Variants of a nanobody against an HTH hxlR-type domain-containing protein

The target is an HTH hxlR-type domain-containing protein from Bacillota.

Target sequence: MKIRSEFTCPLEVTLDMISGKWKPIIIWRLRLGKQQLSTLNKDIQGINQKMLIQHLSELIECGIVEKITYGGYPLKVEYFLTELGWKFLRGLEVFQKIGQEYLGQYDNKSFLSNAR

Starting nanobody, numbered sequentially along the chain: EVQVVESGGGLVQPGGSLRLSCAASGFTSSEVLGYVAWYRQAPGNQHERVAIILSDGWTDYRDSVKGRFTISRDNAKNTGYLQMNSLKSEDTAVYYCATYVYTRGNRSIGRIYWGQGTQVTVSS

The two are predicted to dock like this:
Amino acid sequence: MKIRSEFTCPLEVTLDMISGKWKPIIIWRLRLGKQQLSTLNKDIQGINQKMLIQHLSELIECGIVEKITYGGYPLKVEYFLTELGWKFLRGLEVFQKIGQEYLGQYDNKSFLSNAR
Amino acid sequence: EVQVVESGGGLVQPGGSLRLSCAASGFTSSEVLGYVAWYRQAPGNQHERVAIILSDGWTDYRDSVKGRFTISRDNAKNTGYLQMNSLKSEDTAVYYCATYVYTRGNRSIGRIYWGQGTQVTVSS
Repeated sequence: MKIRSEFTCPLEVTLDMISGKWKPIIIWRLRLGKQQLSTLNKDIQGINQKMLIQHLSELIECGIVEKITYGGYPLKVEYFLTELGWKFLRGLEVFQKIGQEYLGQYDNKSFLSNAR
Repeated sequence: EVQVVESGGGLVQPGGSLRLSCAASGFTSSEVLGYVAWYRQAPGNQHERVAIILSDGWTDYRDSVKGRFTISRDNAKNTGYLQMNSLKSEDTAVYYCATYVYTRGNRSIGRIYWGQGTQVTVSS
């Protein structure tokens, strides 16, 4: 977990918890409920499995994500948002709307056909 | 182990009302009910989140149900409720309750528990 030890604003803490280009996207994808690693990896273009596992581990360490390990061996693992994770998603919904408005400034031919 | 049971579904005419209940039980002394969320799924459609209520009372709703549905909770009974008013045919679906249950006091360790679903049918 890479939360700075010295800060002047609580926003610095929350931004450190979700820093990077992938962590907010992972949180967004978990809005639908629990997801398997394979589903997250397929749904997030450009992330490889090693990066995804590392980011999920950091999100778990921060208390934003938890995992469910189903019984037996080999284990099935699914990921879901904690209550803190849902509070972060609340803020990310605003960012999602801002992103949609920004994309609406462009002709829809390139962004909307590829973006979801 | 925590168990979640939905109830209150049924057949209702357009414009009618139903109240769904989500009763969670089987908590250990260290477990606390966190958020309660309602999802729904109609045949041929993706499941969708309908409403959520966090432990601090914050709520959020799908746009299509805002003003018609109200989520609430009774913490003494570990029960969540979804009051559905002004029902429309497009509200027809199986409604599922998801509860987040966490361990008091230490780490954010929690699990999600799902109920079996309750059918809501809106038809004339």

All structures and binding outcomes here are computational predictions, and none has been measured.

(1) The first variant carries L54V and D56S in CDR2 and ranks worse than the starting design. Originally, L54 lies against target E83 and K87, and D56 forms a salt bridge with that lysine. The variant cannot be placed reliably on the target, so the shorter hydrophobic side chain, the missing charge or both may be responsible.

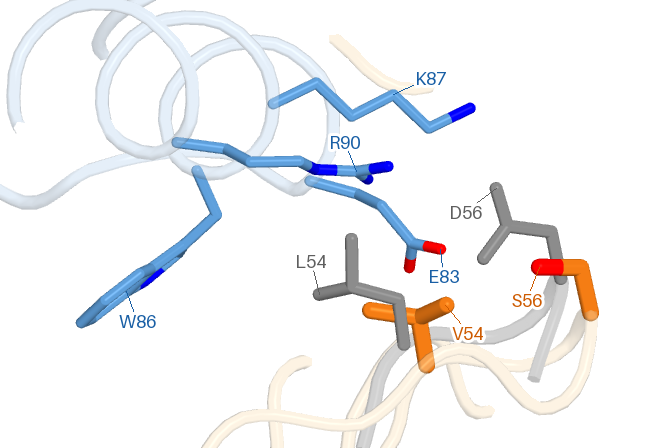
L54V and D56S laid onto the earlier pose, with old side chains gray, new ones orange and target E83, W86, K87 and R90 blue. In every panel, a dashed line is a polar contact in that particular model; only those that persist from model to model count as bonds in the text.

(2) With Y100W and S108Y in CDR3, computed binding goes up sharply, and this variant becomes the working design. W100 meets the same target residues as the tyrosine did, F80, T82 and E83, and its larger ring may cover them more fully. Binder position 108 exchanges target G63 for L84. Elsewhere, framework R49 loses its salt bridge to target E93 and gains hydrogen bonds to the backbone of R31 and L32. The gain cannot be assigned to either replacement alone.

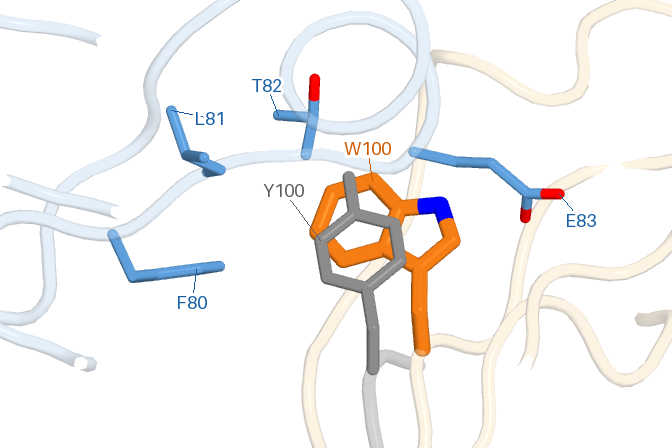
Y100W beside target F80, L81, T82 and E83.

(3) Adding R107T and I112E in CDR3 gives a variant that ranks better, and both are kept. Threonine removes a positive charge close to target K87. E112 gives up the isoleucine's contact with target I68, but stays against F80 and forms a salt bridge with K34. Both replacements plausibly suit these nearby lysines.

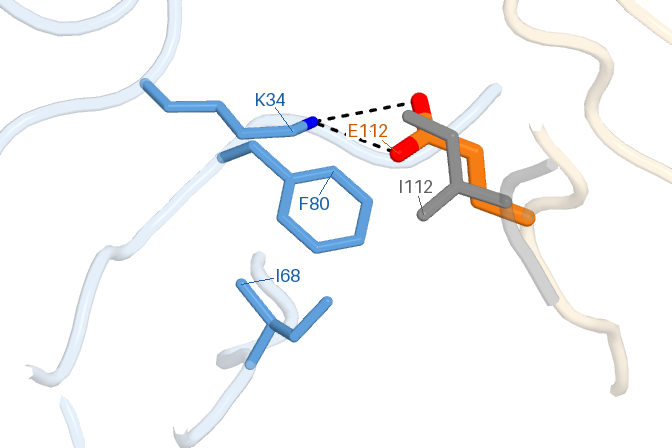
I112E with target K34, I68 and F80.

(4) D56W in CDR2 ranks far worse. In the working design, D56 now pairs with target R90. Tryptophan removes the charge and adds considerable bulk, either of which could explain why no dependable pose emerges.

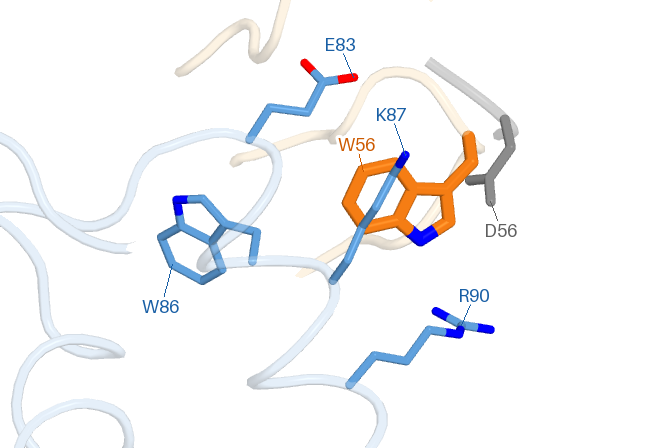
D56W near target E83, W86, K87 and R90.

(5) When CDR2 takes D56S and W58Q, computed binding goes down steeply and the nanobody's placement becomes uncertain. Serine cannot form the salt bridge to target R90, and glutamine lacks the broad ring that W58 lays against target W86 and R90. Either loss could matter.

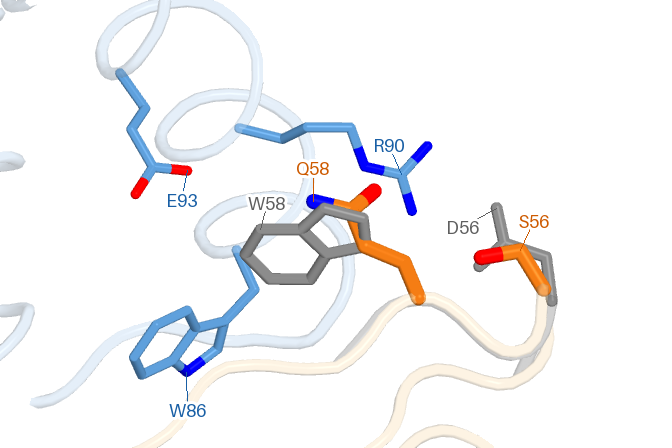
W58Q and D56S laid onto the earlier pose, with target W86, R90 and E93.

(6) The single CDR3 replacement W100K ranks worse. Lysine reaches target E66 to form a salt bridge but abandons the packing against F80, T82 and E83. Binder Y35 also loses its hydrogen bond to the backbone of target L81, while binder Y102 picks up contacts with E83. The new interactions apparently do not make up for a large aromatic surface.

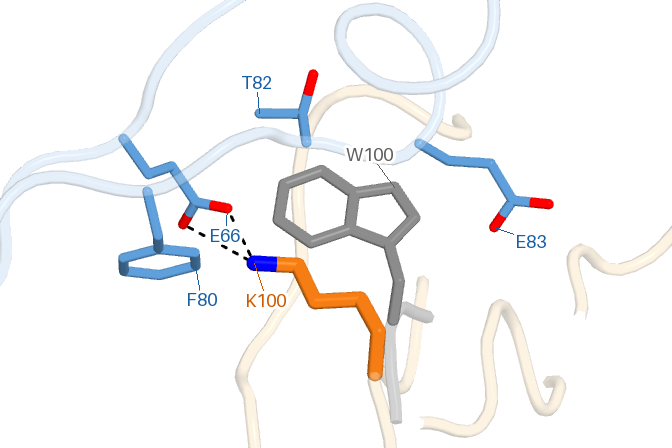
W100K among target E66, F80, T82 and E83.

(7) Computed binding goes down with W100T and Y108W in CDR3. The small threonine retains only target F80 among the tryptophan's partners, and binder position 108 moves from target L84 to G63. The pose shifts, bringing framework Y39 against target L32, G33 and W86. Reduced packing at binder position 100 would agree with variant 6, although Y108W may contribute.

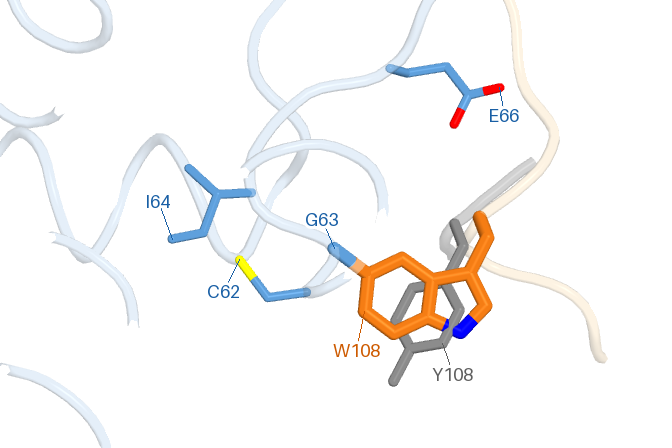
Y108W near target C62, G63, I64 and E66, with the old binder laid onto the new pose.

(8) Combining L54K in CDR2 with E112N in CDR3 ranks far worse and yields no trustworthy pose. Lysine introduces a charge where leucine rests against target E83 and W86, while neutral asparagine cannot keep the salt bridge to target K34. The variant may therefore disrupt both hydrophobic packing and charge pairing.

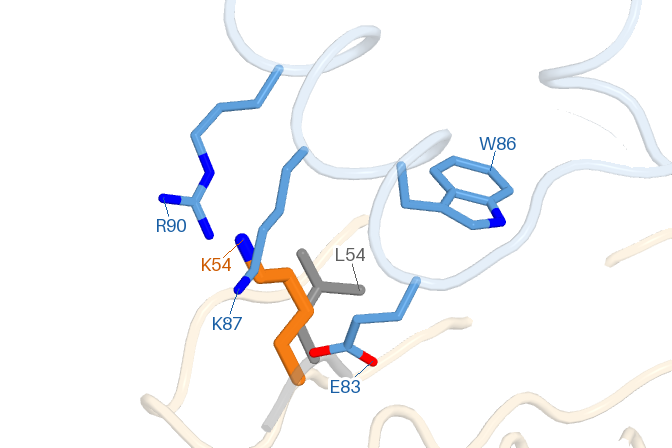
L54K laid onto the earlier pose, beside target E83, W86, K87 and R90.

(9) E112R reverses a CDR3 charge, and computed binding goes down sharply. Arginine still lies against target F80 but trades the salt bridge with K34 for one with E66. Framework W114 also leaves target K34 for F80. These exchanges do not readily explain so large a drop, but they suggest that engaging target K34 is more useful than reaching E66.

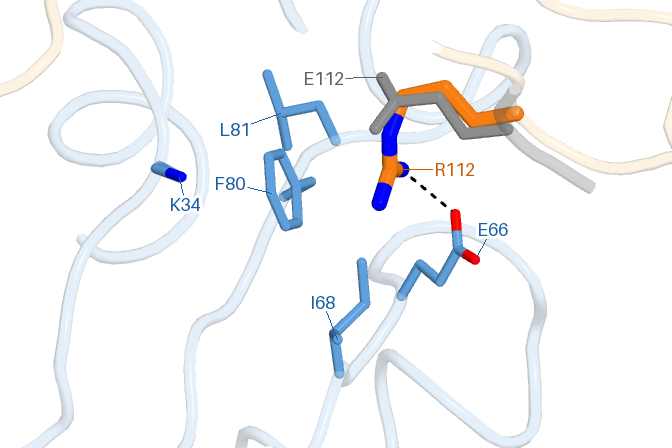
E112R with target K34, E66, I68 and F80.

(10) The conservative CDR2 replacement D56E ranks about the same, so the working design keeps aspartate. Glutamate preserves the salt bridge to target R90, although its charge comes close to target E83 and binder S55 loses its hydrogen bonds to that residue. Set beside variant 4, this suggests that an acid of either length suits the position.

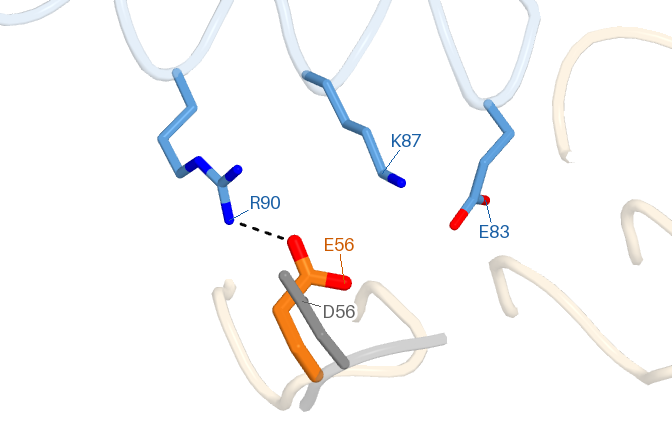
D56E near target E83, K87 and R90.

(11) A variant with G34K and Y35K in CDR1 ranks far worse and has no reliable placement. In the working design, G34 only grazes target E83, whereas Y35 nestles against target T82, E83 and W86 and forms hydrogen bonds with L81 and E83. The lysines may crowd the site, sacrifice the ring's packing, or both, despite the acidic residue nearby.

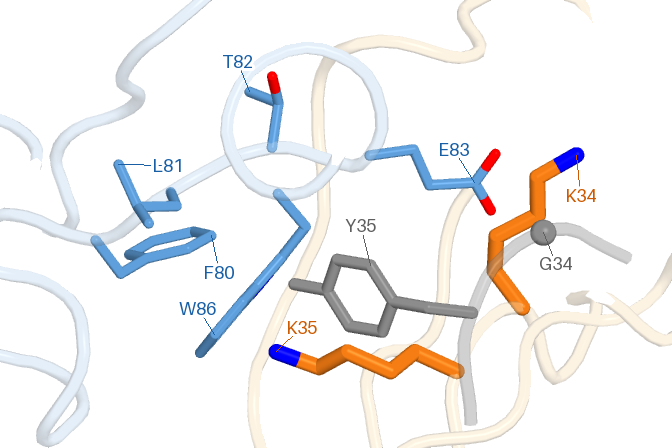
Y35K and G34K beside target L81, T82, E83 and W86.

(12) With Y35F in CDR1 and L54G in CDR2, computed binding goes down greatly. Phenylalanine keeps the ring but lacks a hydroxyl to offer the backbone of target L81, and glycine removes the side chain that meets target E83 and W86. The pose is too uncertain to show which loss matters more.

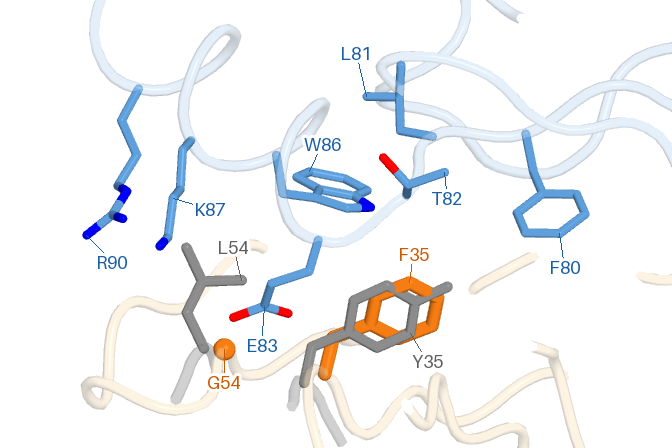
Y35F and L54G with target L81, T82, E83, W86 and K87.

(13) Pairing S55K in CDR2 with W100N in CDR3 ranks far worse, leaving the pose unresolved. The first replacement removes a hydroxyl that hydrogen-bonds to target E83, and the second puts a small amide where a ring covers target F80, T82 and E83. The result fits a preference for an aromatic residue at binder position 100 without isolating it.

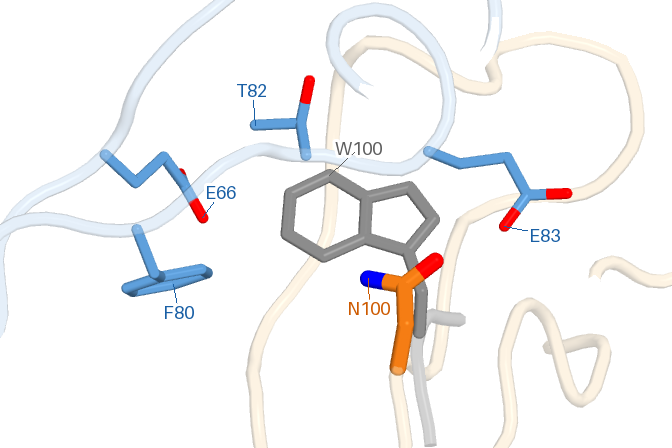
W100N among target E66, F80, T82 and E83.

(14) Y108G in CDR3 makes computed binding go up and joins the working design. The tyrosine's packing against target L84 disappears, and glycine only brushes G63, T82 and L84. Neighbouring binder T107, however, now settles against target E83. A smaller, more flexible residue may let the loop fit more comfortably, and the tyrosine introduced in variant 2 appears dispensable.

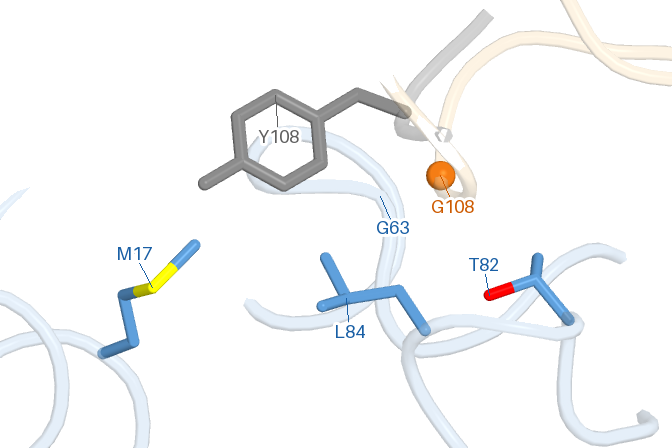
Y108G near target M17, G63, T82 and L84.

(15) The variant carrying D56R in CDR2 and T107N in CDR3 ranks far worse than this updated working design. Arginine puts a positive charge where aspartate pairs with target R90, and asparagine alters the side chain resting on target E83 and L84. Repulsion from R90 is a plausible cause, but there is no dependable pose to support it, and T107N may share the cost.

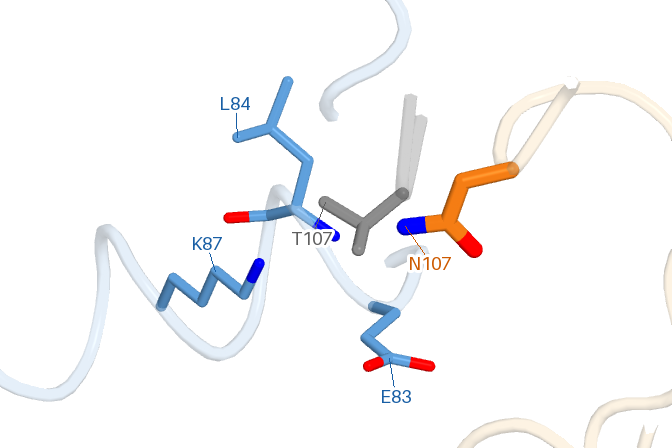
T107N beside target E83, L84 and K87.

(16) After G34D alone in CDR1, computed binding goes down steeply. Binder G34 sits at the edge of contact with target E83, so aspartate could bring like charges together or strain a backbone shape that suits glycine. The variant's uncertain placement leaves both explanations open.

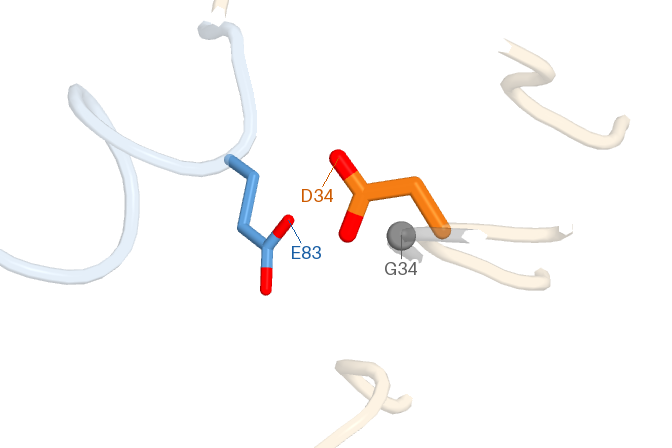
G34D next to target E83.

(17) S55F in CDR2 together with T107V in CDR3 ranks far worse. Valine preserves the threonine's packing against target E83 and L84. F55 keeps its backbone hydrogen bond to target E83 but loses the one made by the serine hydroxyl. Because variant 10 loses that bond with little effect, the contacts do not fully explain the drop; the ring's bulk or the missing threonine hydroxyl may contribute.

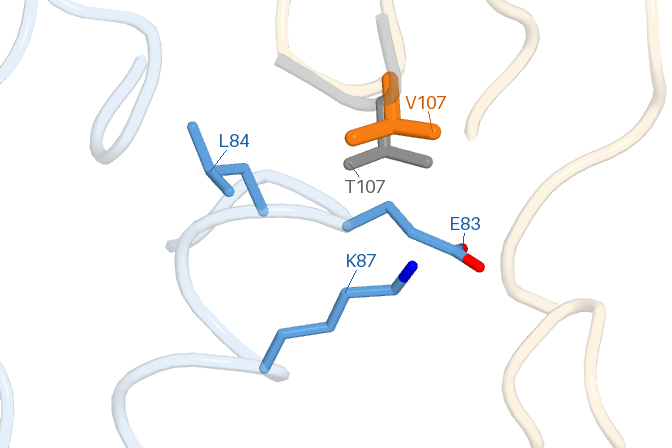
T107V beside target E83, L84 and K87.

The best design overall is variant 14, which differs from the start by Y100W, R107T, S108G and I112E, all in CDR3. It ranks far better than the starting nanobody, and its interface is predicted with moderate confidence.

Final sequence: EVQVVESGGGLVQPGGSLRLSCAASGFTSSEVLGYVAWYRQAPGNQHERVAIILSDGWTDYRDSVKGRFTISRDNAKNTGYLQMNSLKSEDTAVYYCATWVYTRGNTGIGREYWGQGTQVTVSS

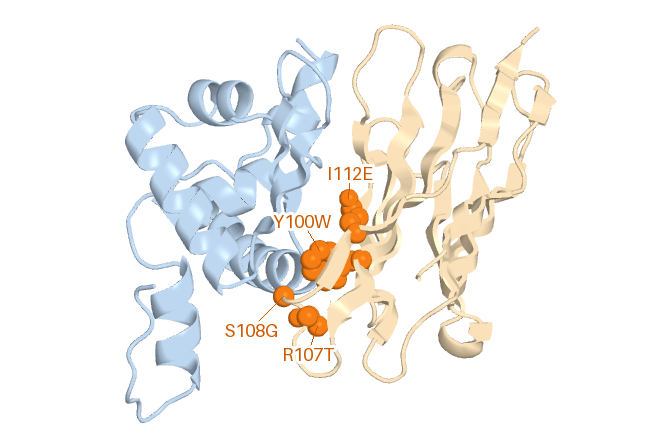
The final complex, with the target pale blue, the binder pale orange and side chains that differ from the start as orange spheres.

Against this target, the predictions favor aromatic and hydrophobic coverage of the surface formed by F80, T82, E83 and W86. Binder W100 covers the F80 end, Y35 spans the middle, and I52, L54 and W58 gather around target W86. They also favor flanking acids on the binder: aspartate or glutamate at 56 for target R90, and glutamate at 112 for target K34. Near target E83 and L84, the preferred binder residues are small, with glycine at 34 and 108, serine at 55 and threonine at 107. The evidence for binder positions 35, 54, 55, 58 and 107 comes only from paired replacements, and I52 is never varied.

The predictions argue against lysine or small polar residues at binder position 100, losing the negative charge at 56 or 112, and placing a charged side chain at 34. A new salt bridge to target E66 does not improve computed binding in either variant that trades existing contacts for it.